Designing a nanobody against an AraC family regulator from Escherichia albertii

An arginine on a helix near the end of the target chain is the most distinctive residue of this site: in the starting complex, it pairs with acidic side chains from the binder while a leucine lies against it. The target is an AraC family transcriptional regulator from Escherichia albertii, and the binder is a nanobody. All structures and binding outcomes here are computed predictions, with no affinity measurements behind them.

Target sequence: MRDLRYNLVVIQPFFFIAQDYLERHLSDPDLSIHDCAQKCGISTRYLQKLFQEQGTTVNKWIQNRRMENYKCALTDPLLAEKNITQIAYDCGFSDISNLSRKFKAENMVTPSEYRRTRLARLYLFNTNH

Starting nanobody: EVQLVESGGGTVQPGGSLRLSCEVSGTTKSDMADGWDRQAPGKQRELVATINDKPKAAYADSVKGRFAISRDKDKNTVYLEMNNLKPEDTAVYYCDVEWKNEGKRFGFFSWGQGTQVTVSS

Computed backbone of the complex, before any changes:
Amino acid sequence: MRDLRYNLVVIQPFFFIAQDYLERHLSDPDLSIHDCAQKCGISTRYLQKLFQEQGTTVNKWIQNRRMENYKCALTDPLLAEKNITQIAYDCGFSDISNLSRKFKAENMVTPSEYRRTRLARLYLFNTNH
Amino acid sequence: EVQLVESGGGTVQPGGSLRLSCEVSGTTKSDMADGWDRQAPGKQRELVATINDKPKAAYADSVKGRFAISRDKDKNTVYLEMNNLKPEDTAVYYCDVEWKNEGKRFGFFSWGQGTQVTVSS
Repeated sequence: MRDLRYNLVVIQPFFFIAQDYLERHLSDPDLSIHDCAQKCGISTRYLQKLFQEQGTTVNKWIQNRRMENYKCALTDPLLAEKNITQIAYDCGFSDISNLSRKFKAENMVTPSEYRRTRLARLYLFNTNH
Repeated sequence: EVQLVESGGGTVQPGGSLRLSCEVSGTTKSDMADGWDRQAPGKQRELVATINDKPKAAYADSVKGRFAISRDKDKNTVYLEMNNLKPEDTAVYYCDVEWKNEGKRFGFFSWGQGTQVTVSS
């Protein structure tokens, strides 16, 4: 197991390259581990290992980042009139029913309720009444 | 895991007062806005009061001048003082918090289980 030191040295650069690639392509619903691995010049098995050493998987990492982007977009006043399903597509989600179920399970409210509540806070503070 | 515990609800007569409390645990990053929502039967949940980290408070028009939100950062607790209560204030009141893990740019939004406030003679 002397390769642990080599793995730590090799893993750190490829891990950051992989994250940068995934981050730049989150909005593409066709984003795949294979595309990321090919860009990094490593196997998909090795790419998964890099993420597992950080306590996650490539797919979990992608889904969590997409969820964060979705929450950010829902609370952006410039997007207040944009359809919440279109926002989800723009964040790279393709299964809207699954997203809605997961969103409510994690946040206890629907995406629509989440947006309304957050924008109402901004309205109250900005109106200075 | 973030946990919120609301307390202080109950039944009061019109014109009465109540003080709600919400203790937040599980995460200590409360450098974002906190608030109180309510949901009356058959209605959507609505924001009643919110307080940011500056601090600045803001209120829904229906409660201005009657309700006061405050926060004790040392106890990680948010309060809602409700005065001159009216029957239309009857609802389940939920504490809400925005929190984020260290190093994240975006917050998470959580609600508690709620505490019932009933204003009736």

Numbering runs sequentially along each chain and follows no antibody scheme. The arginine is target Arg121, and its acidic partners are Asp96 and Glu98 in the nanobody's third binding loop, CDR3. That loop also reaches target Glu68, Cys72 and Tyr114, while CDR2 covers target Leu124 and Phe125. Each trial modifies the template, meaning the best design so far, and is judged against it.

Trial 1 combines T50Y in CDR2 with F108L in CDR3, and the modelled interface holds roughly level. Tyr50 rests on target Arg121 and Phe125, as threonine does. Leu108 settles against target Lys71 and Cys72, whereas phenylalanine only grazes Glu68 and Lys71. Contacts shift elsewhere without clear benefit, and neither substitution is kept.

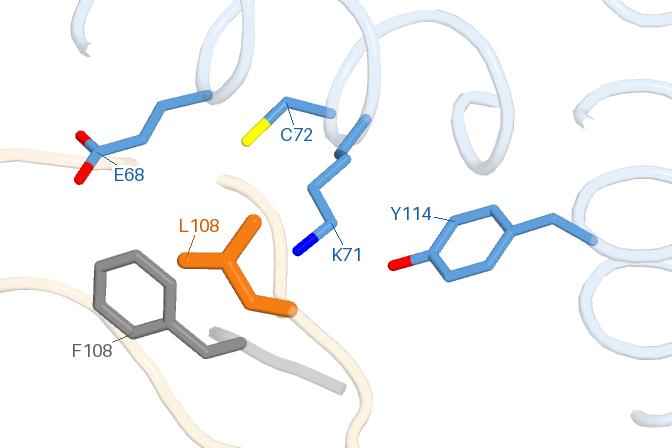
F108L, with the old binder laid onto the new pose, shows the old side chain in gray, the new one in orange, and target Glu68, Lys71, Cys72 and Tyr114 in blue. Throughout, dashed lines are the polar contacts of just the one model drawn; the text counts only contacts that most of the models share.

Trial 2, A33I in CDR1, gives a comparable predicted binder. Isoleucine lies against target Arg121 and Phe125, but alanine's backbone hydrogen bond to Arg121 disappears and binder Lys56 leaves Phe125. Gains and losses may cancel, and Ala33 stays.

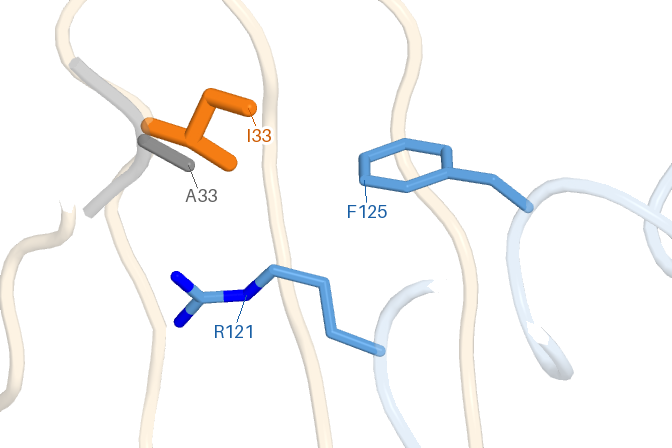
A33I is shown with target Arg121 and Phe125.

With T50I in trial 3, the modelled interface deteriorates. Threonine touches target Arg121 and Phe125, but the variant cannot be placed reliably, so contacts cannot explain the result. A hydroxyl may matter, since threonine and the tolerated tyrosine both carry one. Thr50 remains.

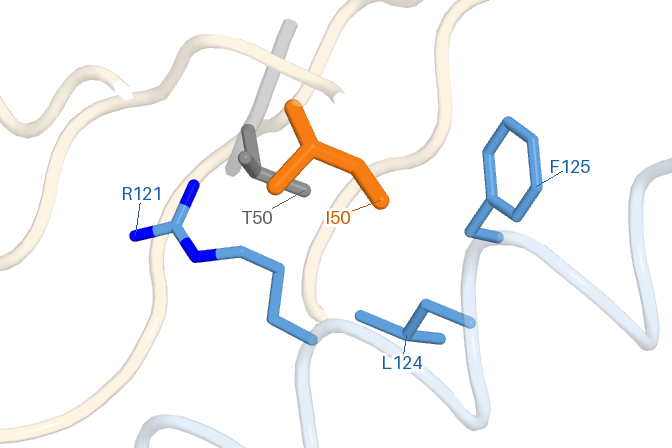
T50I is shown with target Arg121, Leu124 and Phe125.

Trial 4 makes F108Y and leaves predicted binding about the same. Tyrosine turns a glancing contact with target Lys71 into firmer packing, but its hydroxyl finds no evident partner. The starting design is still the template.

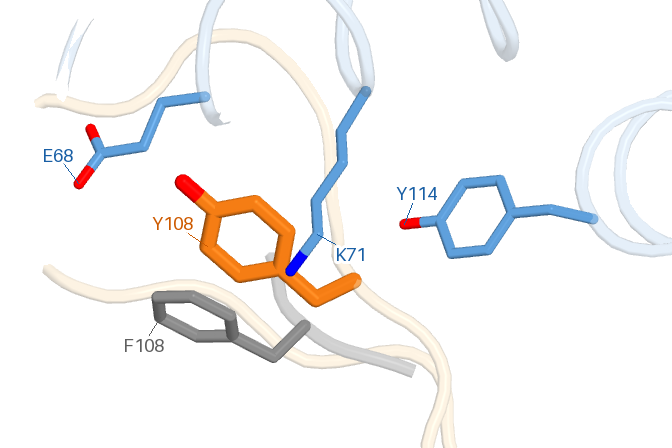
F108Y appears beside target Glu68, Lys71 and Tyr114.

Trial 5 introduces F106G in CDR3, and the modelled interface improves. Phenylalanine lies on target Glu68 and Cys72, whereas glycine only brushes Cys72, Thr75 and Asp76. The gains come from its neighbours: binder Lys104 now meets Cys72, and binder Arg105 lies against Asp76 and forms a salt bridge with it. Removing the side chain probably lets the loop settle differently. This design becomes the template.

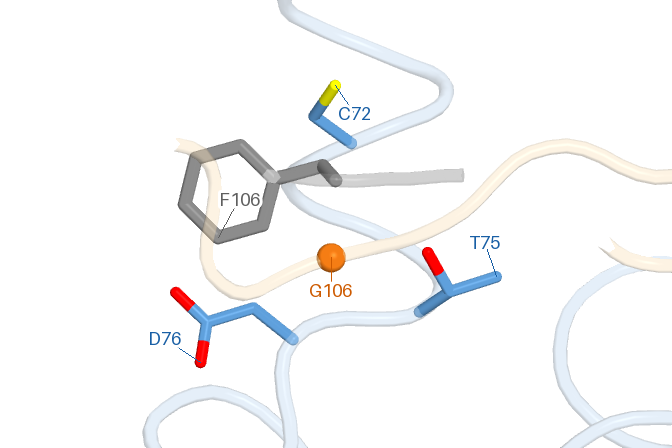
F106G is shown with target Cys72, Thr75 and Asp76, the old binder overlaid on the new pose.

Trial 6, E98T in CDR3, yields a far poorer predicted binder. Glu98 forms salt bridges with target Arg118 and Arg121, and the variant has no dependable pose. Threonine, short and neutral, presumably cannot span or balance these positive charges. Glu98 is retained.

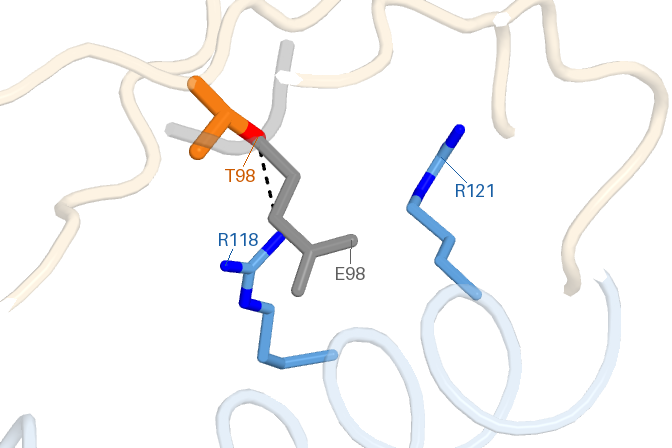
E98T is shown with target Arg118 and Arg121.

In trial 7, F109S in CDR3 makes the modelled interface deteriorate. The phenylalanine contacts target Thr75, Tyr114, Thr117, Arg118 and Arg121. Serine hydrogen-bonds to Arg118 but nestles only against Tyr114, and binder Lys104 and Arg105 lose their recent gains. A new polar bond apparently cannot replace the ring's broad coverage, so the substitution is dropped.

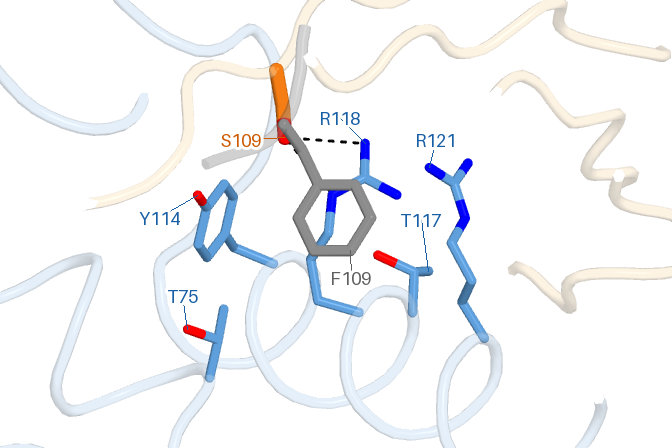
F109S appears among target Thr75, Tyr114, Thr117, Arg118 and Arg121.

Trial 8 pairs V97T with F109L, both in CDR3, and the result is a far poorer predicted binder. Position 97 loses its faint contact with target Arg121, while Leu109 keeps only Tyr114 among the ring's partners. Binder Lys104 and Arg105 again release target Cys72 and Asp76. Losing the ring plausibly contributes, although the two effects cannot be separated. The template stands.

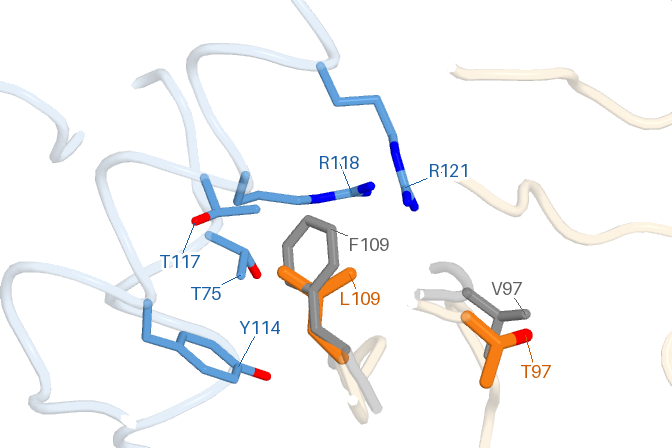
F109L and V97T appear with target Thr75, Tyr114, Thr117, Arg118 and Arg121.

Trial 9 makes G106P, and the modelled interface deteriorates. Proline, like glycine, hardly meets the target, yet binder Lys104 and Arg105 lose their hold on target Cys72 and Asp76. Its constrained backbone may prevent the loop shape that glycine allows. Gly106 stays.

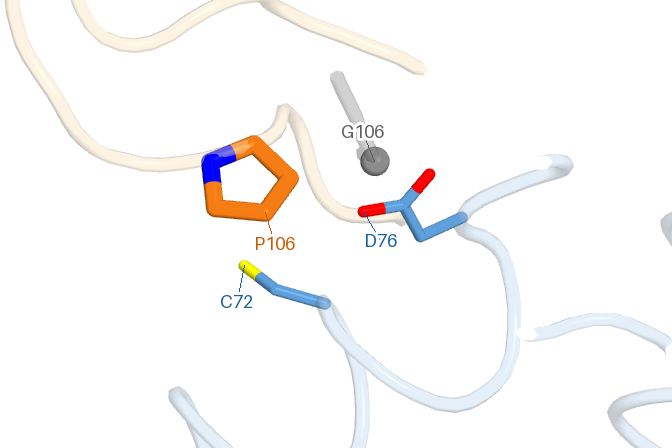
G106P is shown with target Cys72 and Asp76, the old binder overlaid on the new pose.

Trial 10, G107Y in CDR3, produces a far better predicted binder. Tyrosine preserves glycine's backbone hydrogen bond to target Thr75, adds packing against Thr75 and Arg118, and hydrogen-bonds to Arg118. Binder Thr50 gains packing with target Arg121, while binder Phe109 gives up Thr75 and Arg121. The new side chain seems to use surface that glycine cannot reach, and it enters the template.

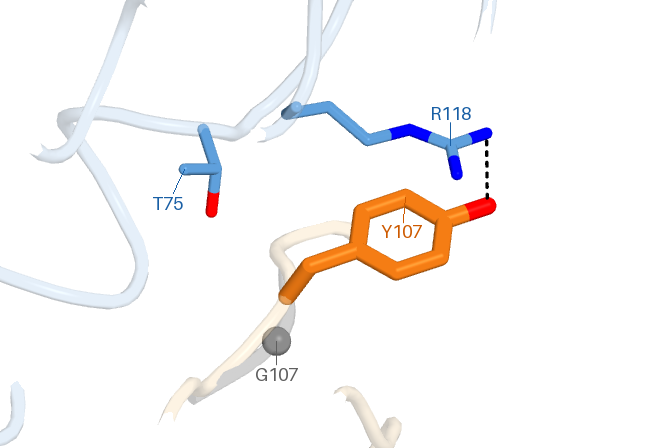
G107Y is shown with target Thr75 and Arg118.

With Y107F in trial 11, the modelled interface deteriorates. Phenylalanine keeps the backbone bond to target Thr75 and still leans on Arg118, but loses the hydrogen bond to Arg118 and the packing against Thr75. Since the residues differ only by a hydroxyl, that group likely supplies part of tyrosine's advantage. Tyr107 is kept.

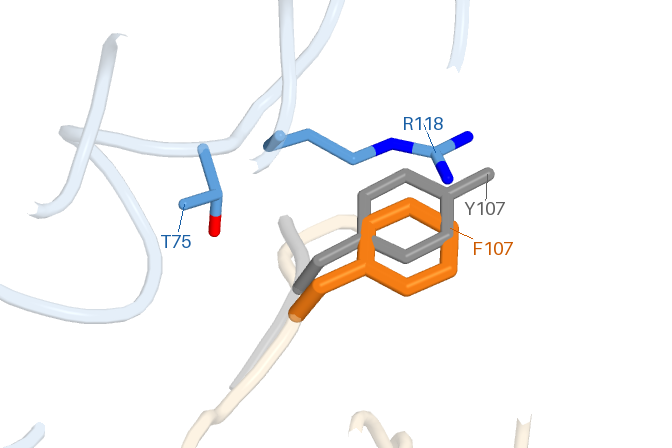
Y107F is shown with target Thr75 and Arg118.

Trial 12, G106D, gives a far poorer predicted binder. Unlike glycine, aspartate presses against target Glu68, bringing negative charges together. Binder Arg105 also loses its packing against target Asp76 and approaches the similarly positive target Arg65, while binder Lys104 leaves Cys72. Repulsion probably compounds a displaced loop, and the template is unchanged.

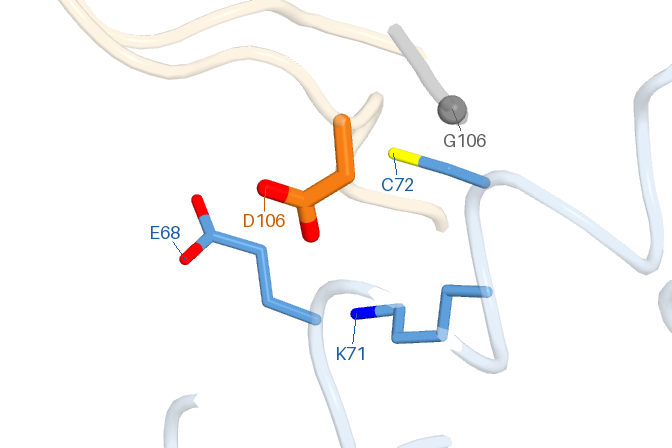
G106D is shown with target Glu68, Lys71 and Cys72, the old binder overlaid on the new pose.

Trial 13 combines T50E and A58L in CDR2, and the modelled interface deteriorates sharply. In the template both positions lie against target Leu124 and Phe125, with Thr50 also hydrogen-bonding to Arg121 and Ala58 touching Asn128. Added charge or bulk may fit this largely hydrophobic patch badly, but no trustworthy pose emerges and neither substitution can be singled out. Both are discarded.

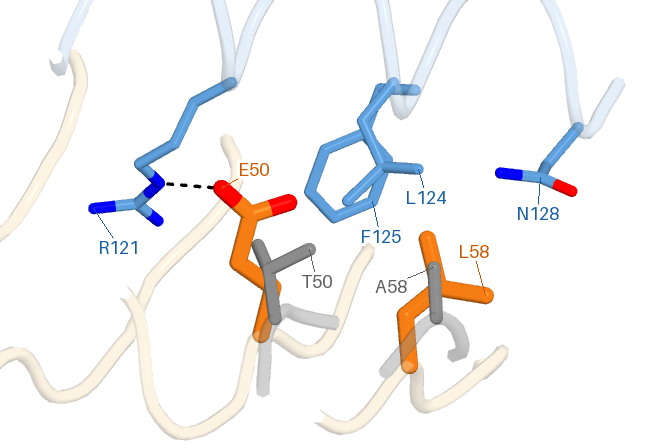
T50E and A58L appear with target Arg121, Leu124, Phe125 and Asn128.

F108E, in trial 14, makes a far poorer predicted binder. In the current template Phe108 rests on target Glu68, Lys71 and Cys72; glutamate abandons them and merely skims Tyr114. The earlier tolerance of leucine and tyrosine suggests a need for nonpolar surface, and Glu68 may repel another acid. Phe108 remains.

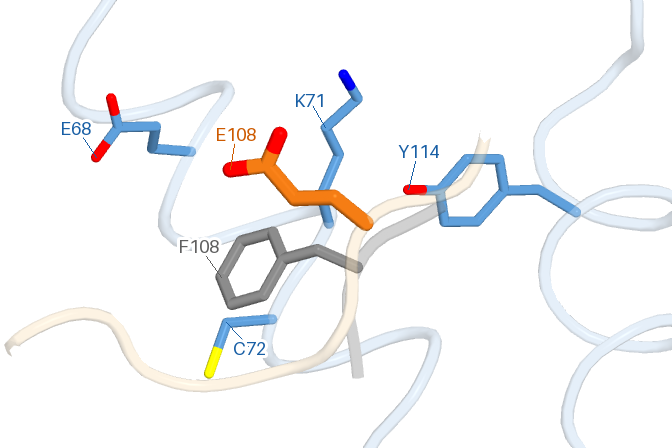
F108E appears beside target Glu68, Lys71, Cys72 and Tyr114.

Trial 15 introduces R105V in CDR3, and the modelled interface deteriorates. Arginine lies along target Asp76 and Leu78 and pairs with the aspartate's charge. Valine still touches Asp76 but loses both Leu78 and the salt bridge, suggesting that reach and charge are useful here. The template keeps Arg105.

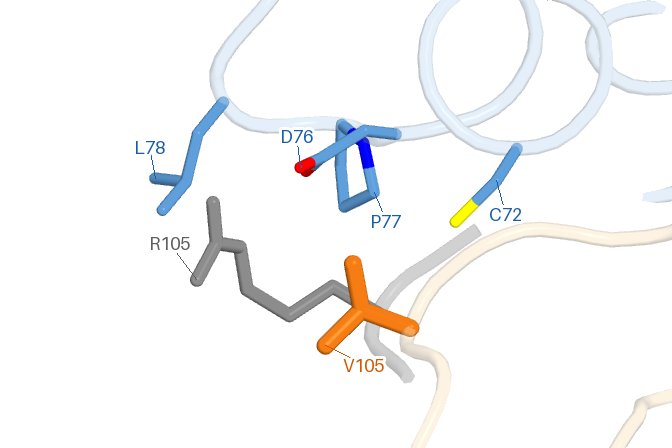
R105V is shown with target Cys72, Asp76, Pro77 and Leu78.

Trial 16 joins D34Y in CDR1 with F109Y in CDR3, and the design is a better predicted binder. Position 34 keeps its backbone hydrogen bond to target Arg121. Tyr109, like phenylalanine, bonds to target Tyr114 through its backbone and covers Tyr114, Thr117 and Arg118. These unchanged contacts do not explain the gain, and neither substitution is tested alone. Both pass into the template.

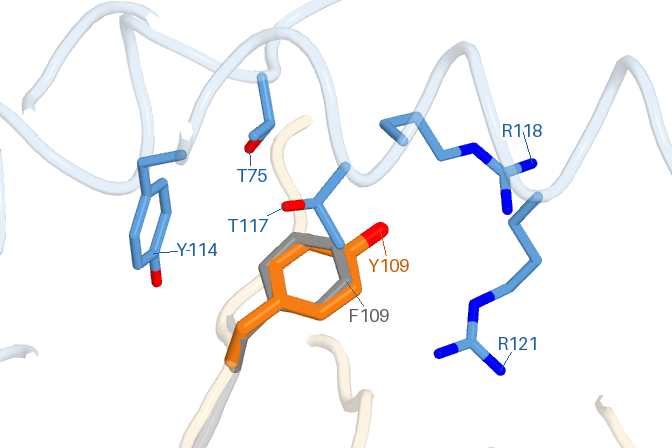
F109Y appears among target Thr75, Tyr114, Thr117, Arg118 and Arg121.

In trial 17, G106L makes the modelled interface deteriorate greatly. Leucine lies on target Glu68 and Cys72, as the original phenylalanine does, while binder Lys104 and Arg105 lose their packing against Cys72 and Asp76. Binder Tyr94 also leaves target Met108. Direct contact at position 106 again appears to come at its neighbours' expense, so glycine stays.

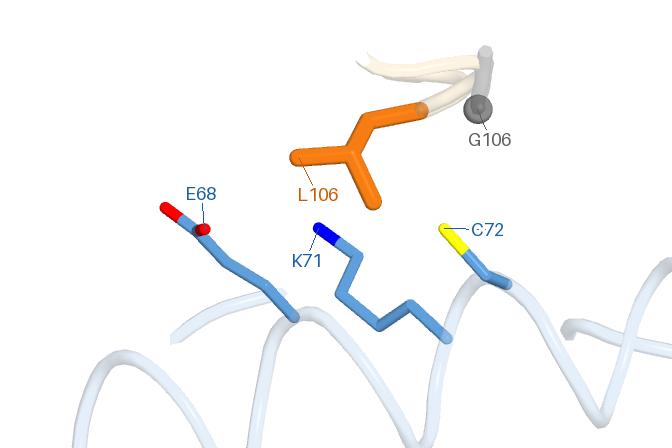
G106L is shown with target Glu68, Lys71 and Cys72, the old binder overlaid on the new pose.

The best design overall comes from trial 16 and carries D34Y, F106G, G107Y and F109Y. It is a far better predicted binder than the starting nanobody, and its interface is modelled with confidence.

Final nanobody: EVQLVESGGGTVQPGGSLRLSCEVSGTTKSDMAYGWDRQAPGKQRELVATINDKPKAAYADSVKGRFAISRDKDKNTVYLEMNNLKPEDTAVYYCDVEWKNEGKRGYFYSWGQGTQVTVSS

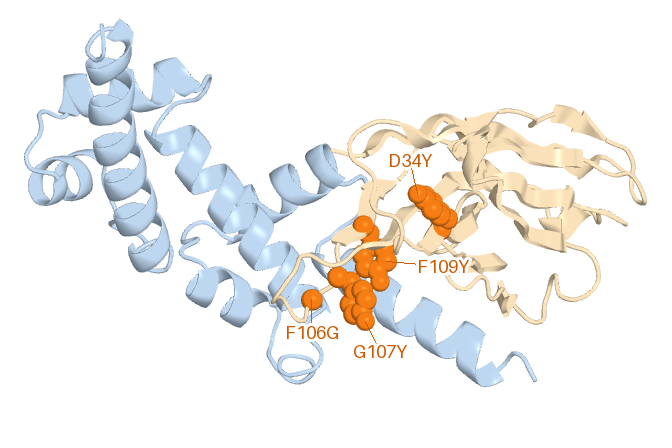
The whole final complex shows the target in pale blue and the binder in pale orange, with side chains that differ from the start as orange spheres.

Against this target, the predictions favor a binder whose CDR3 carries much of the interface. Binder Asp96 and Glu98 supply negative charge for target Arg121, with Glu98 also reaching Arg118, and binder Arg105 complements target Asp76. The preferred loop has glycine at 106, tyrosine at 107 to engage target Thr75 and Arg118, a large, mostly nonpolar side chain at 108, and an aromatic ring at 109 against target Tyr114, Thr117 and Arg118. Tyrosines at binder positions 34 and 109 are favored as a pair. In CDR2, the small Thr50 and Ala58 suit the surface around target Leu124 and Phe125. The predictions argue against shortening and neutralizing binder positions 98 or 105, replacing Gly106, removing the hydroxyl at 107 or the ring at 109, placing acids near target Glu68, and introducing either T50I or the combination of T50E and A58L.